# Reshaping a minibinder against GlnR, swap by swap

A lone cysteine sat among the leucines and methionines of the binding site, on a mostly helical surface with charged side chains around its edges. That surface belonged to the HTH-type transcriptional regulator GlnR, from Actinomycetes.

The target sequence: MLIGKLAEASGVSPRSLRYYEEQGLIRSDRTFGGWRDFDPSTVERVVMIQHLFAAGLSSLTIGELLPCLEASPEERTGVMERLLAEEVERLEAKRRDLDREIDTLQALRSDVALPDRTNH

The starting binder, 69 residues long: SSEEWFEGFLALLAILVRRAHEEVAERVRAAGSEEGARAILREGEEALARLVEFLRPWFERKEEEYRRQ

Each round made swaps in the best design so far, the incumbent, and compared the result with it. However believable they look, all structures and binding outcomes here were computed, not measured.

## Round 1: Leu12Met + Arg18His

With Leu12Met + Arg18His, the modelled complex seemed more loosely bound. On the binder's first helix, Leu12 had rested against the target's Cys68 and Leu69. Methionine kept both and also reached Met80. The shorter His18, however, gave up arginine's contact with target Leu91, and a salt bridge from binder Glu63 to target Arg76 disappeared. Those losses may have outweighed the extra reach, and the starting design stayed.

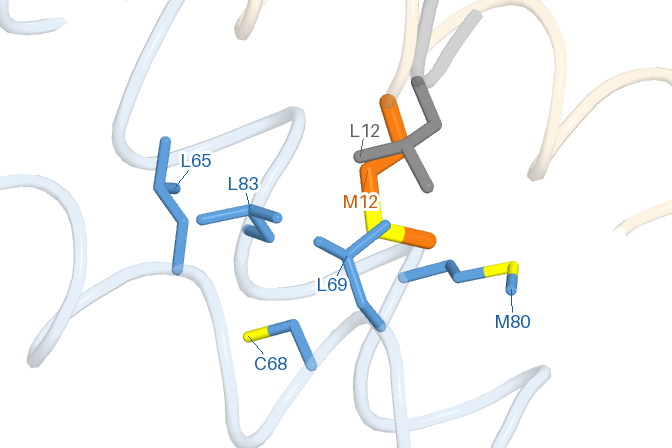
Leu12Met, with the old side chain in gray, the new one in orange, and target residues including Cys68, Leu69 and Met80 in blue. Each close-up shows one of several predicted models, with close polar atoms joined by dashes; the text counts only contacts that most of the models share.

## Round 2: Leu16Arg + Ala20Val

Set against the incumbent, Leu16Arg + Ala20Val came out far worse in predicted binding. Binder Leu16 had leaned on target Leu65, while Ala20, a turn further along the first helix, fitted against target Ala55 and Leu57. The variant could not be placed reliably on the target. Burying a charge beside leucine is costly, and branched valine might have crowded a space suited to alanine, so either swap could have done the damage.

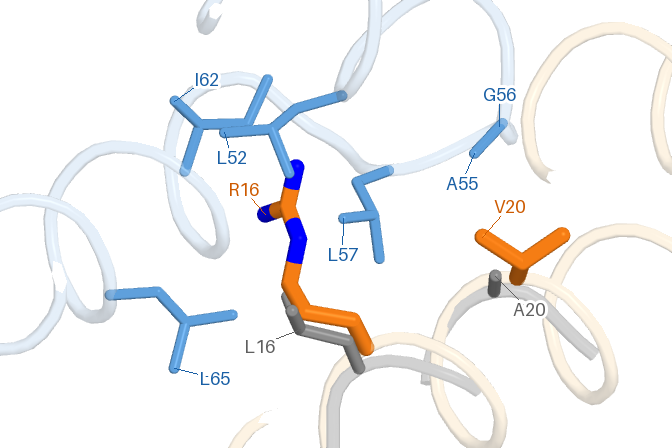
Leu16Arg + Ala20Val overlaid on the earlier design's pose, near target Ala55, Leu57 and Leu65.

## Round 3: Phe54Tyr + Pro57Glu

After Phe54Tyr + Pro57Glu, the predicted affinity for the target was higher. Both positions lay on the binder's second helix. Tyr54 covered the same target residues as phenylalanine had, Val47, Met48 and His51, and position 57 made no lasting contact before or after.

Proline lacks the backbone hydrogen that helps hold a helix together, so glutamate may have steadied this stretch, though the pairing left the credit unresolved. Elsewhere, binder Trp5 and Ile15 picked up target Arg76 and Leu65 respectively, while binder Phe59, Glu63 and Tyr66 shed contacts. Both swaps were carried forward.

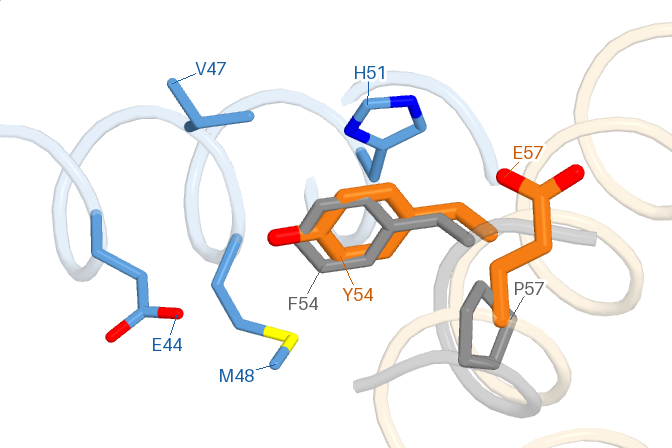
Phe54Tyr + Pro57Glu, shown with target Glu44, Val47, Met48 and His51.

## Round 4: Glu23Arg + Ala47Ile

Adding Glu23Arg + Ala47Ile to the binder was expected to make binding weaker. Position 23, on the first helix, stayed against target Gly56 despite its reversed charge. On the second helix, Ile47 met target Ala55 where alanine had met Ala54. Binder Ala20 also lost target Leu57, and binder Leu51 lost target Leu52. Larger side chains may have propped this close-fitting region open, and neither swap was kept.

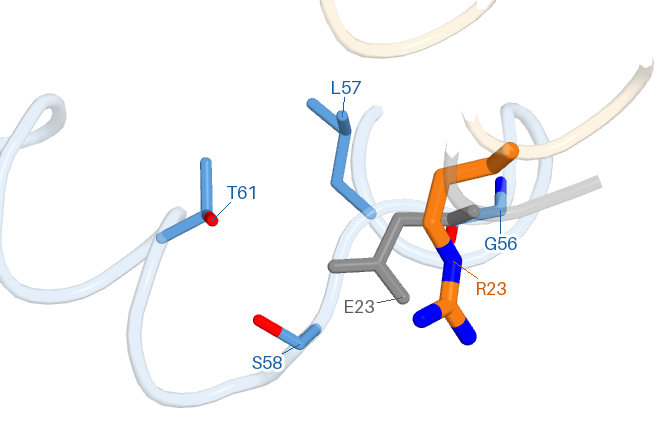
Glu23Arg beside target Gly56, Leu57, Ser58 and Thr61.

## Round 5: Ala20Lys + Leu55Lys

Applied to the incumbent, Ala20Lys + Leu55Lys strongly disfavored predicted binding. Binder Ala20 had touched target Leu57, and Leu55, on the binder's second helix, had just grazed target Met48 and Leu69. No dependable arrangement emerged for the variant. Both swaps put a long, charged side chain into oily surroundings, where it probably had to shed water without finding a partner.

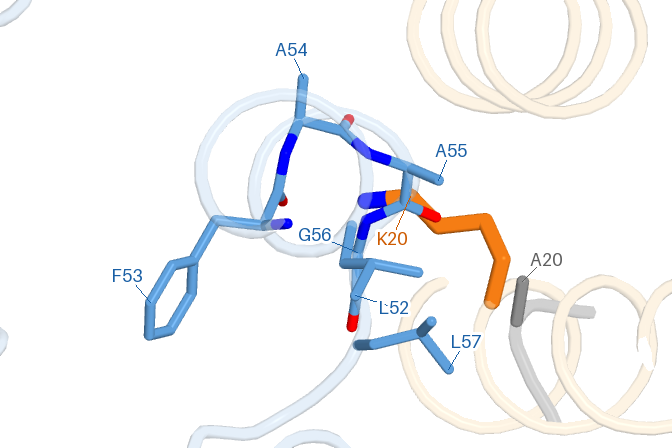
Ala20Lys superimposed on the earlier design's pose, with the target stretch from Leu52 to Leu57.

## Round 6: Ala47Gly + Leu51Pro

With Ala47Gly + Leu51Pro, the computed complex seemed far more loosely bound. Binder Leu51 had nestled among target His51, Leu52 and Ala55, with binder Ala47 against target Ala54. The variant's position was too uncertain to read new contacts from. Glycine makes a helix floppier and proline interrupts it, so placing them a turn apart plausibly undermined the second helix as well as its packing.

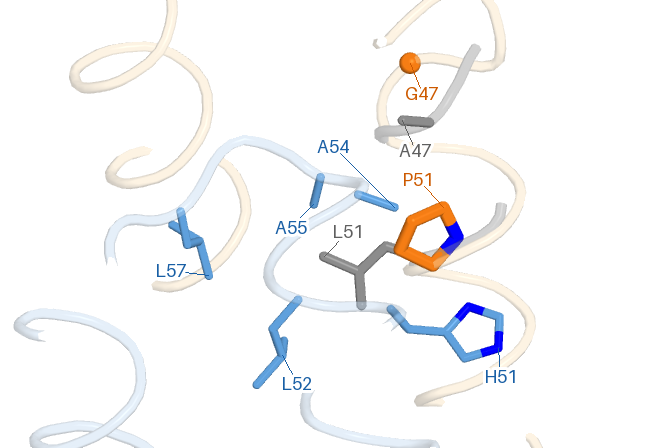
Ala47Gly + Leu51Pro, with target His51, Leu52, Ala54 and Ala55.

## Round 7: Tyr54Trp + Phe59Trp

Compared with the incumbent, Tyr54Trp + Phe59Trp was roughly equivalent in predicted binding. Trp54 kept the target's Val47, Met48 and His51 and extended to Glu44, while binder position 59 had no stable partner with either ring. Binder Glu23 gained contact with target Leu57 and a hydrogen bond to Thr61, but binder Ile15 lost target Leu65. Larger rings appeared to fit without any net benefit, so the incumbent stood.

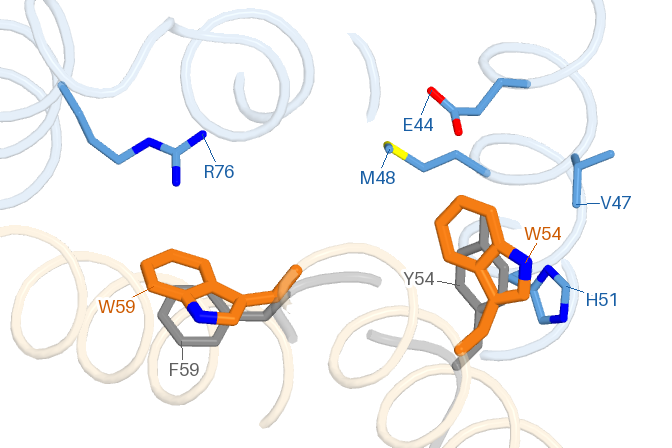
Tyr54Trp + Phe59Trp, drawn with target Glu44, Val47, Met48, His51 and Arg76.

## Round 8: Trp5Tyr + Gly8Ser

After Trp5Tyr + Gly8Ser, the computed affinity was higher. Near the start of the binder's first helix, Trp5 had lain against target Arg76. Tyrosine kept that contact and added Pro73. Binder Gly8 had only brushed target Met80, whereas Ser8 settled against Arg76.

The smaller ring may have fitted this edge better, and serine supplied a side chain where there had been none. Their contributions could not be separated, and both joined the incumbent.

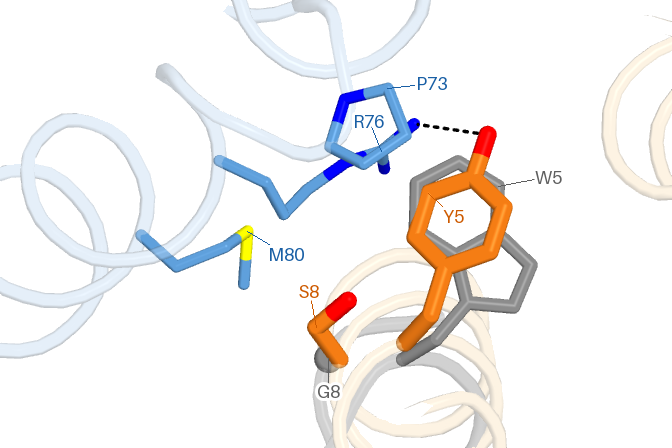
Trp5Tyr + Gly8Ser near target Pro73, Arg76 and Met80.

## Round 9: Tyr54Phe + Tyr66Arg

Adding Tyr54Phe + Tyr66Arg was predicted to weaken binding. Without its hydroxyl, the ring at binder position 54 still met target Val47, Met48 and His51. The visible change came near the end of the second helix, where Tyr66 had covered target Ser72 and Pro73 and arginine found no regular partner. Aromatic rings often stack well on proline, which made that loss the likelier explanation. The pair was dropped.

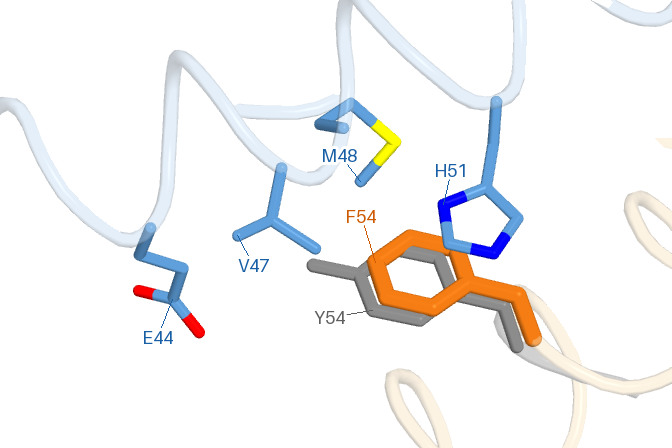
Tyr54Phe alongside target Glu44, Val47, Met48 and His51.

## Round 10: Leu12Trp + Arg18Phe

Applied to the incumbent, Leu12Trp + Arg18Phe disfavored binding in the prediction. Binder Leu12 had touched target Cys68, Leu69 and Met80. Tryptophan left Cys68, added Leu65 and Leu83, and formed a hydrogen bond to the backbone of Leu65. Binder Leu16 also gained target Leu52 and Leu57.

Yet Phe18, like histidine in round 1, failed to keep arginine's contact with target Leu91. That loss or the cost of accommodating tryptophan may explain why an apparently richer interface did not displace the incumbent.

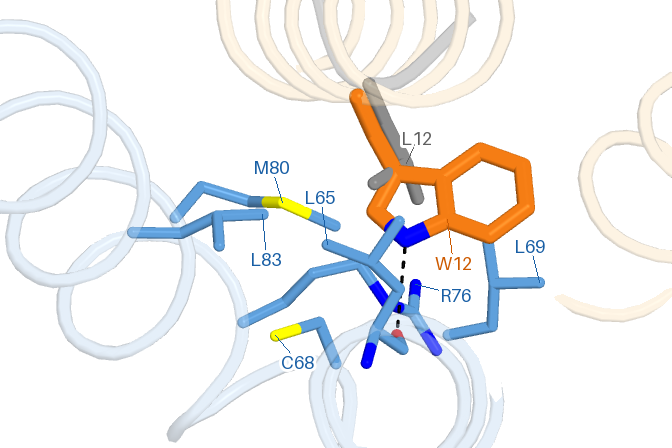
Leu12Trp among target Leu65, Cys68, Leu69, Met80 and Leu83.

## Round 11: Ala47Met + Trp58Leu

With Ala47Met + Trp58Leu, the modelled complex seemed much more loosely bound. Binder Met47 still reached target Ala54, as alanine had. Further along the second helix, Trp58 had spanned target Met48 and Leu69, but leucine only skimmed Glu44 and Met48. Although hydrophobic, it was probably too small to replace the broad indole ring. Extra bulk at position 47 could also have contributed.

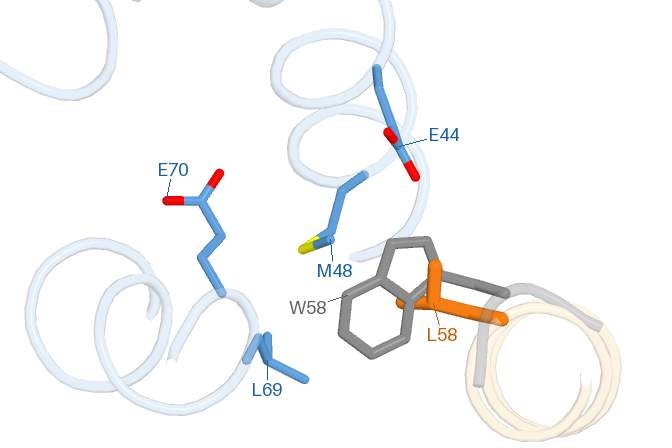
Trp58Leu with target Glu44, Met48, Leu69 and Glu70.

## Round 12: Leu12Met + Tyr66Ser

Next to the incumbent, Leu12Met + Tyr66Ser fared worse in predicted binding. This time binder Met12 kept target Cys68 and Leu69 but lost Met80, so its extra reach in round 1 did not recur. Binder Ser66 gave up tyrosine's contacts with target Ser72 and Pro73. Together with round 9, this suggested a role for the ring at position 66, though neither round removed it alone.

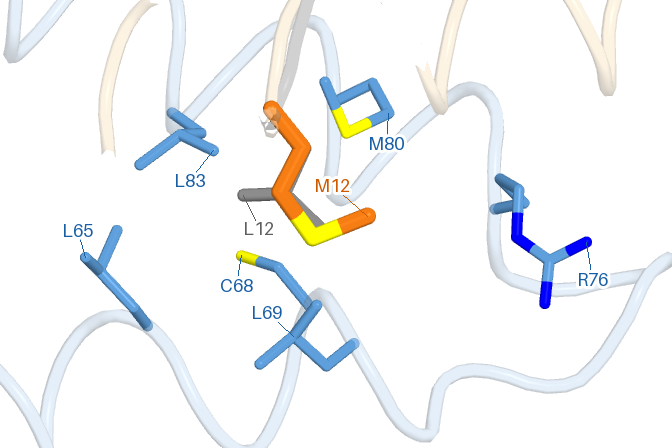
Leu12Met, shown with target residues including Cys68, Leu69, Arg76 and Met80.

## Round 13: Arg19Ala + Arg61Tyr

After Arg19Ala + Arg61Tyr, the predicted affinity was far lower. On the binder's first helix, Arg19 had touched target Thr61 and formed salt bridges with Glu64 and Glu87, despite the nearby positive charge of target Arg90. On the second, Arg61 had paired with target Glu44.

The variant yielded no trustworthy placement. Neither alanine nor tyrosine carries a positive charge, so a reasonable inference was that both helices had lost an electrostatic anchor at once.

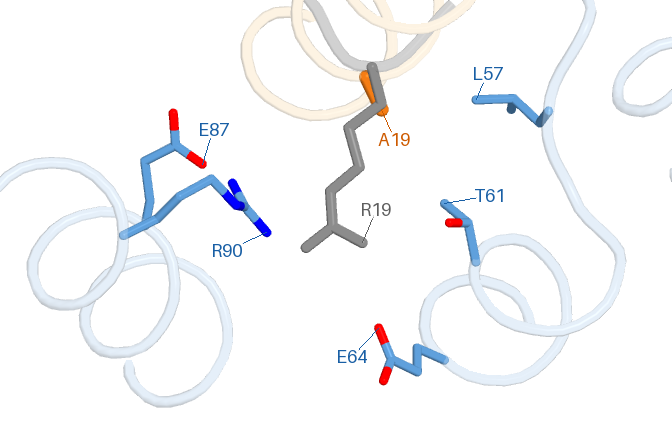
Arg19Ala near target Thr61, Glu64, Glu87 and Arg90.

## Round 14: Ser33Asp + Arg42Glu

Adding Ser33Asp + Arg42Glu to the binder was expected to make binding tighter. Neither position 33, in a loop, nor position 42, on the second helix, had a lasting target contact before or after.

Even so, the binder shifted. Its Ser2 gained a hydrogen bond to target Arg76, and its Tyr5 gained one to the backbone of target Cys68 while also meeting Met80. In exchange, binder Ser8 left target Arg76, and binder Leu12 left target Cys68 and Leu69. The contacts did not explain how these swaps produced the move. Both were carried forward.

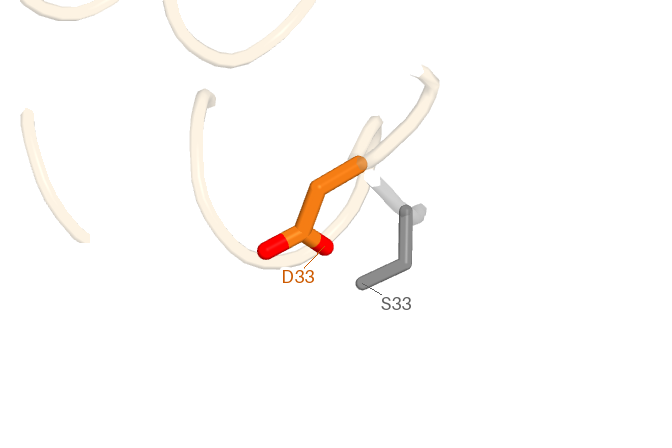
Ser33Asp, with the old binder overlaid on the new pose and no target residue near enough to draw.

## Round 15: Phe9Ile + Tyr54Phe

Applied to the incumbent, Phe9Ile + Tyr54Phe was about neutral for predicted binding. On the binder's first helix, Phe9 had touched target Leu65, Cys68, Leu69 and Met80, and isoleucine retained only Leu69. Phe54 again matched tyrosine's contacts.

Binder Leu13 gained target Leu65 and binder Tyr66 regained target Ser72, perhaps compensating, although binder Glu65 drew close to the like-charged target Glu44. The tie hinted that neither the ring at 9 nor the hydroxyl at 54 was essential. The incumbent stayed.

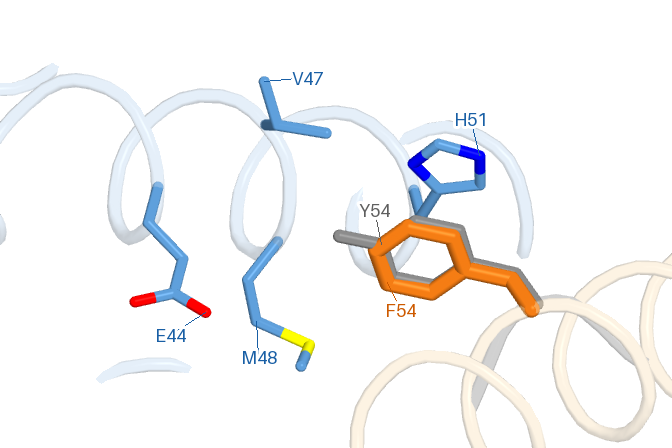
Tyr54Phe facing target Glu44, Val47, Met48 and His51.

## Round 16: Leu13Gln + Leu55Met

With Leu13Gln + Leu55Met, the predicted complex seemed more loosely bound. On the binder's first helix, Leu13 had lightly touched target Leu52, Leu57 and Leu65, and glutamine kept only faint contact with Leu52 and Leu65. Binder Met55 reached beyond target Met48 to Leu52 and Leu69. A polar amide among leucines may have cost more than that packing returned, or flexible methionine may have carried its own penalty. Neither swap was kept.

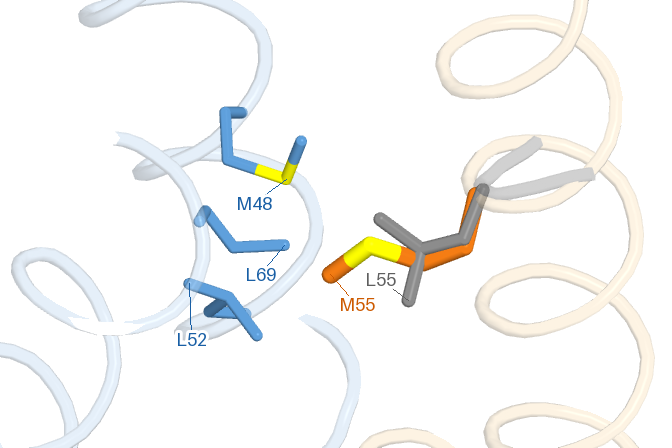
Leu55Met with target Met48, Leu52 and Leu69.

## What GlnR wanted from a binder

The best design came from round 14 and was predicted to bind far better than the start. It carried Trp5Tyr + Gly8Ser + Ser33Asp + Arg42Glu + Phe54Tyr + Pro57Glu.

Its sequence: SSEEYFESFLALLAILVRRAHEEVAERVRAAGDEEGARAILEEGEEALARLVEYLREWFERKEEEYRRQ

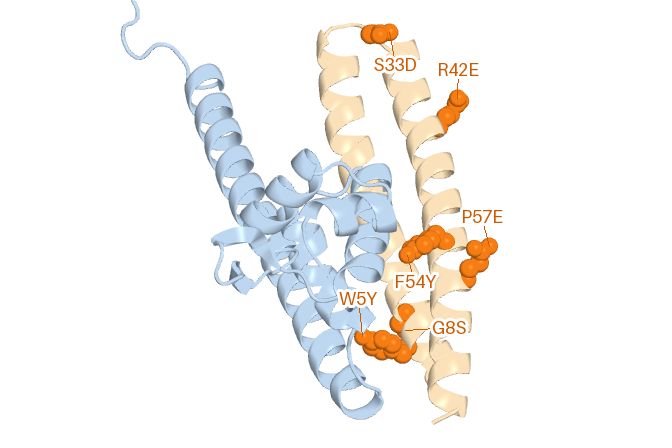
The whole final complex, with the target in pale blue, the binder in pale orange, and side chains that differ from the start as orange spheres.

The predictions favored a hydrophobic center built from both binder helices. On the first, Phe9, Leu12, Leu16 and Val17 covered a target surface that included Leu57, Leu65, Cys68, Met80 and Leu83. On the second, Leu51, Leu55 and the large ring of Trp58 covered the area around target Met48, Leu52 and Leu69. Binder position 54 appeared to accept phenylalanine, tyrosine or tryptophan against target Val47, Met48 and His51.

Around that center, the favored design matched charges: binder Arg19 with target Glu87, binder Glu23 with target Lys94, and binder Arg61 and Lys62 with target Glu44. Near the binder's ends, Ser2 and Tyr5 supplied hydrogen bonds to target Arg76 and the Cys68 backbone, and Tyr66 laid a ring on target Pro73. The acidic pair at binder positions 33 and 42 was favored without steady contact.

Because swaps came in pairs, the warnings remained inferences. The predictions favored keeping charged or polar groups out of binder positions 13, 16, 20 and 55, keeping alanine at 20 and 47, and adding no glycine or proline to the second helix's binding face. They also favored leaving Leu12, Arg18, Trp58, Tyr66 and the salt-bridging arginines in place.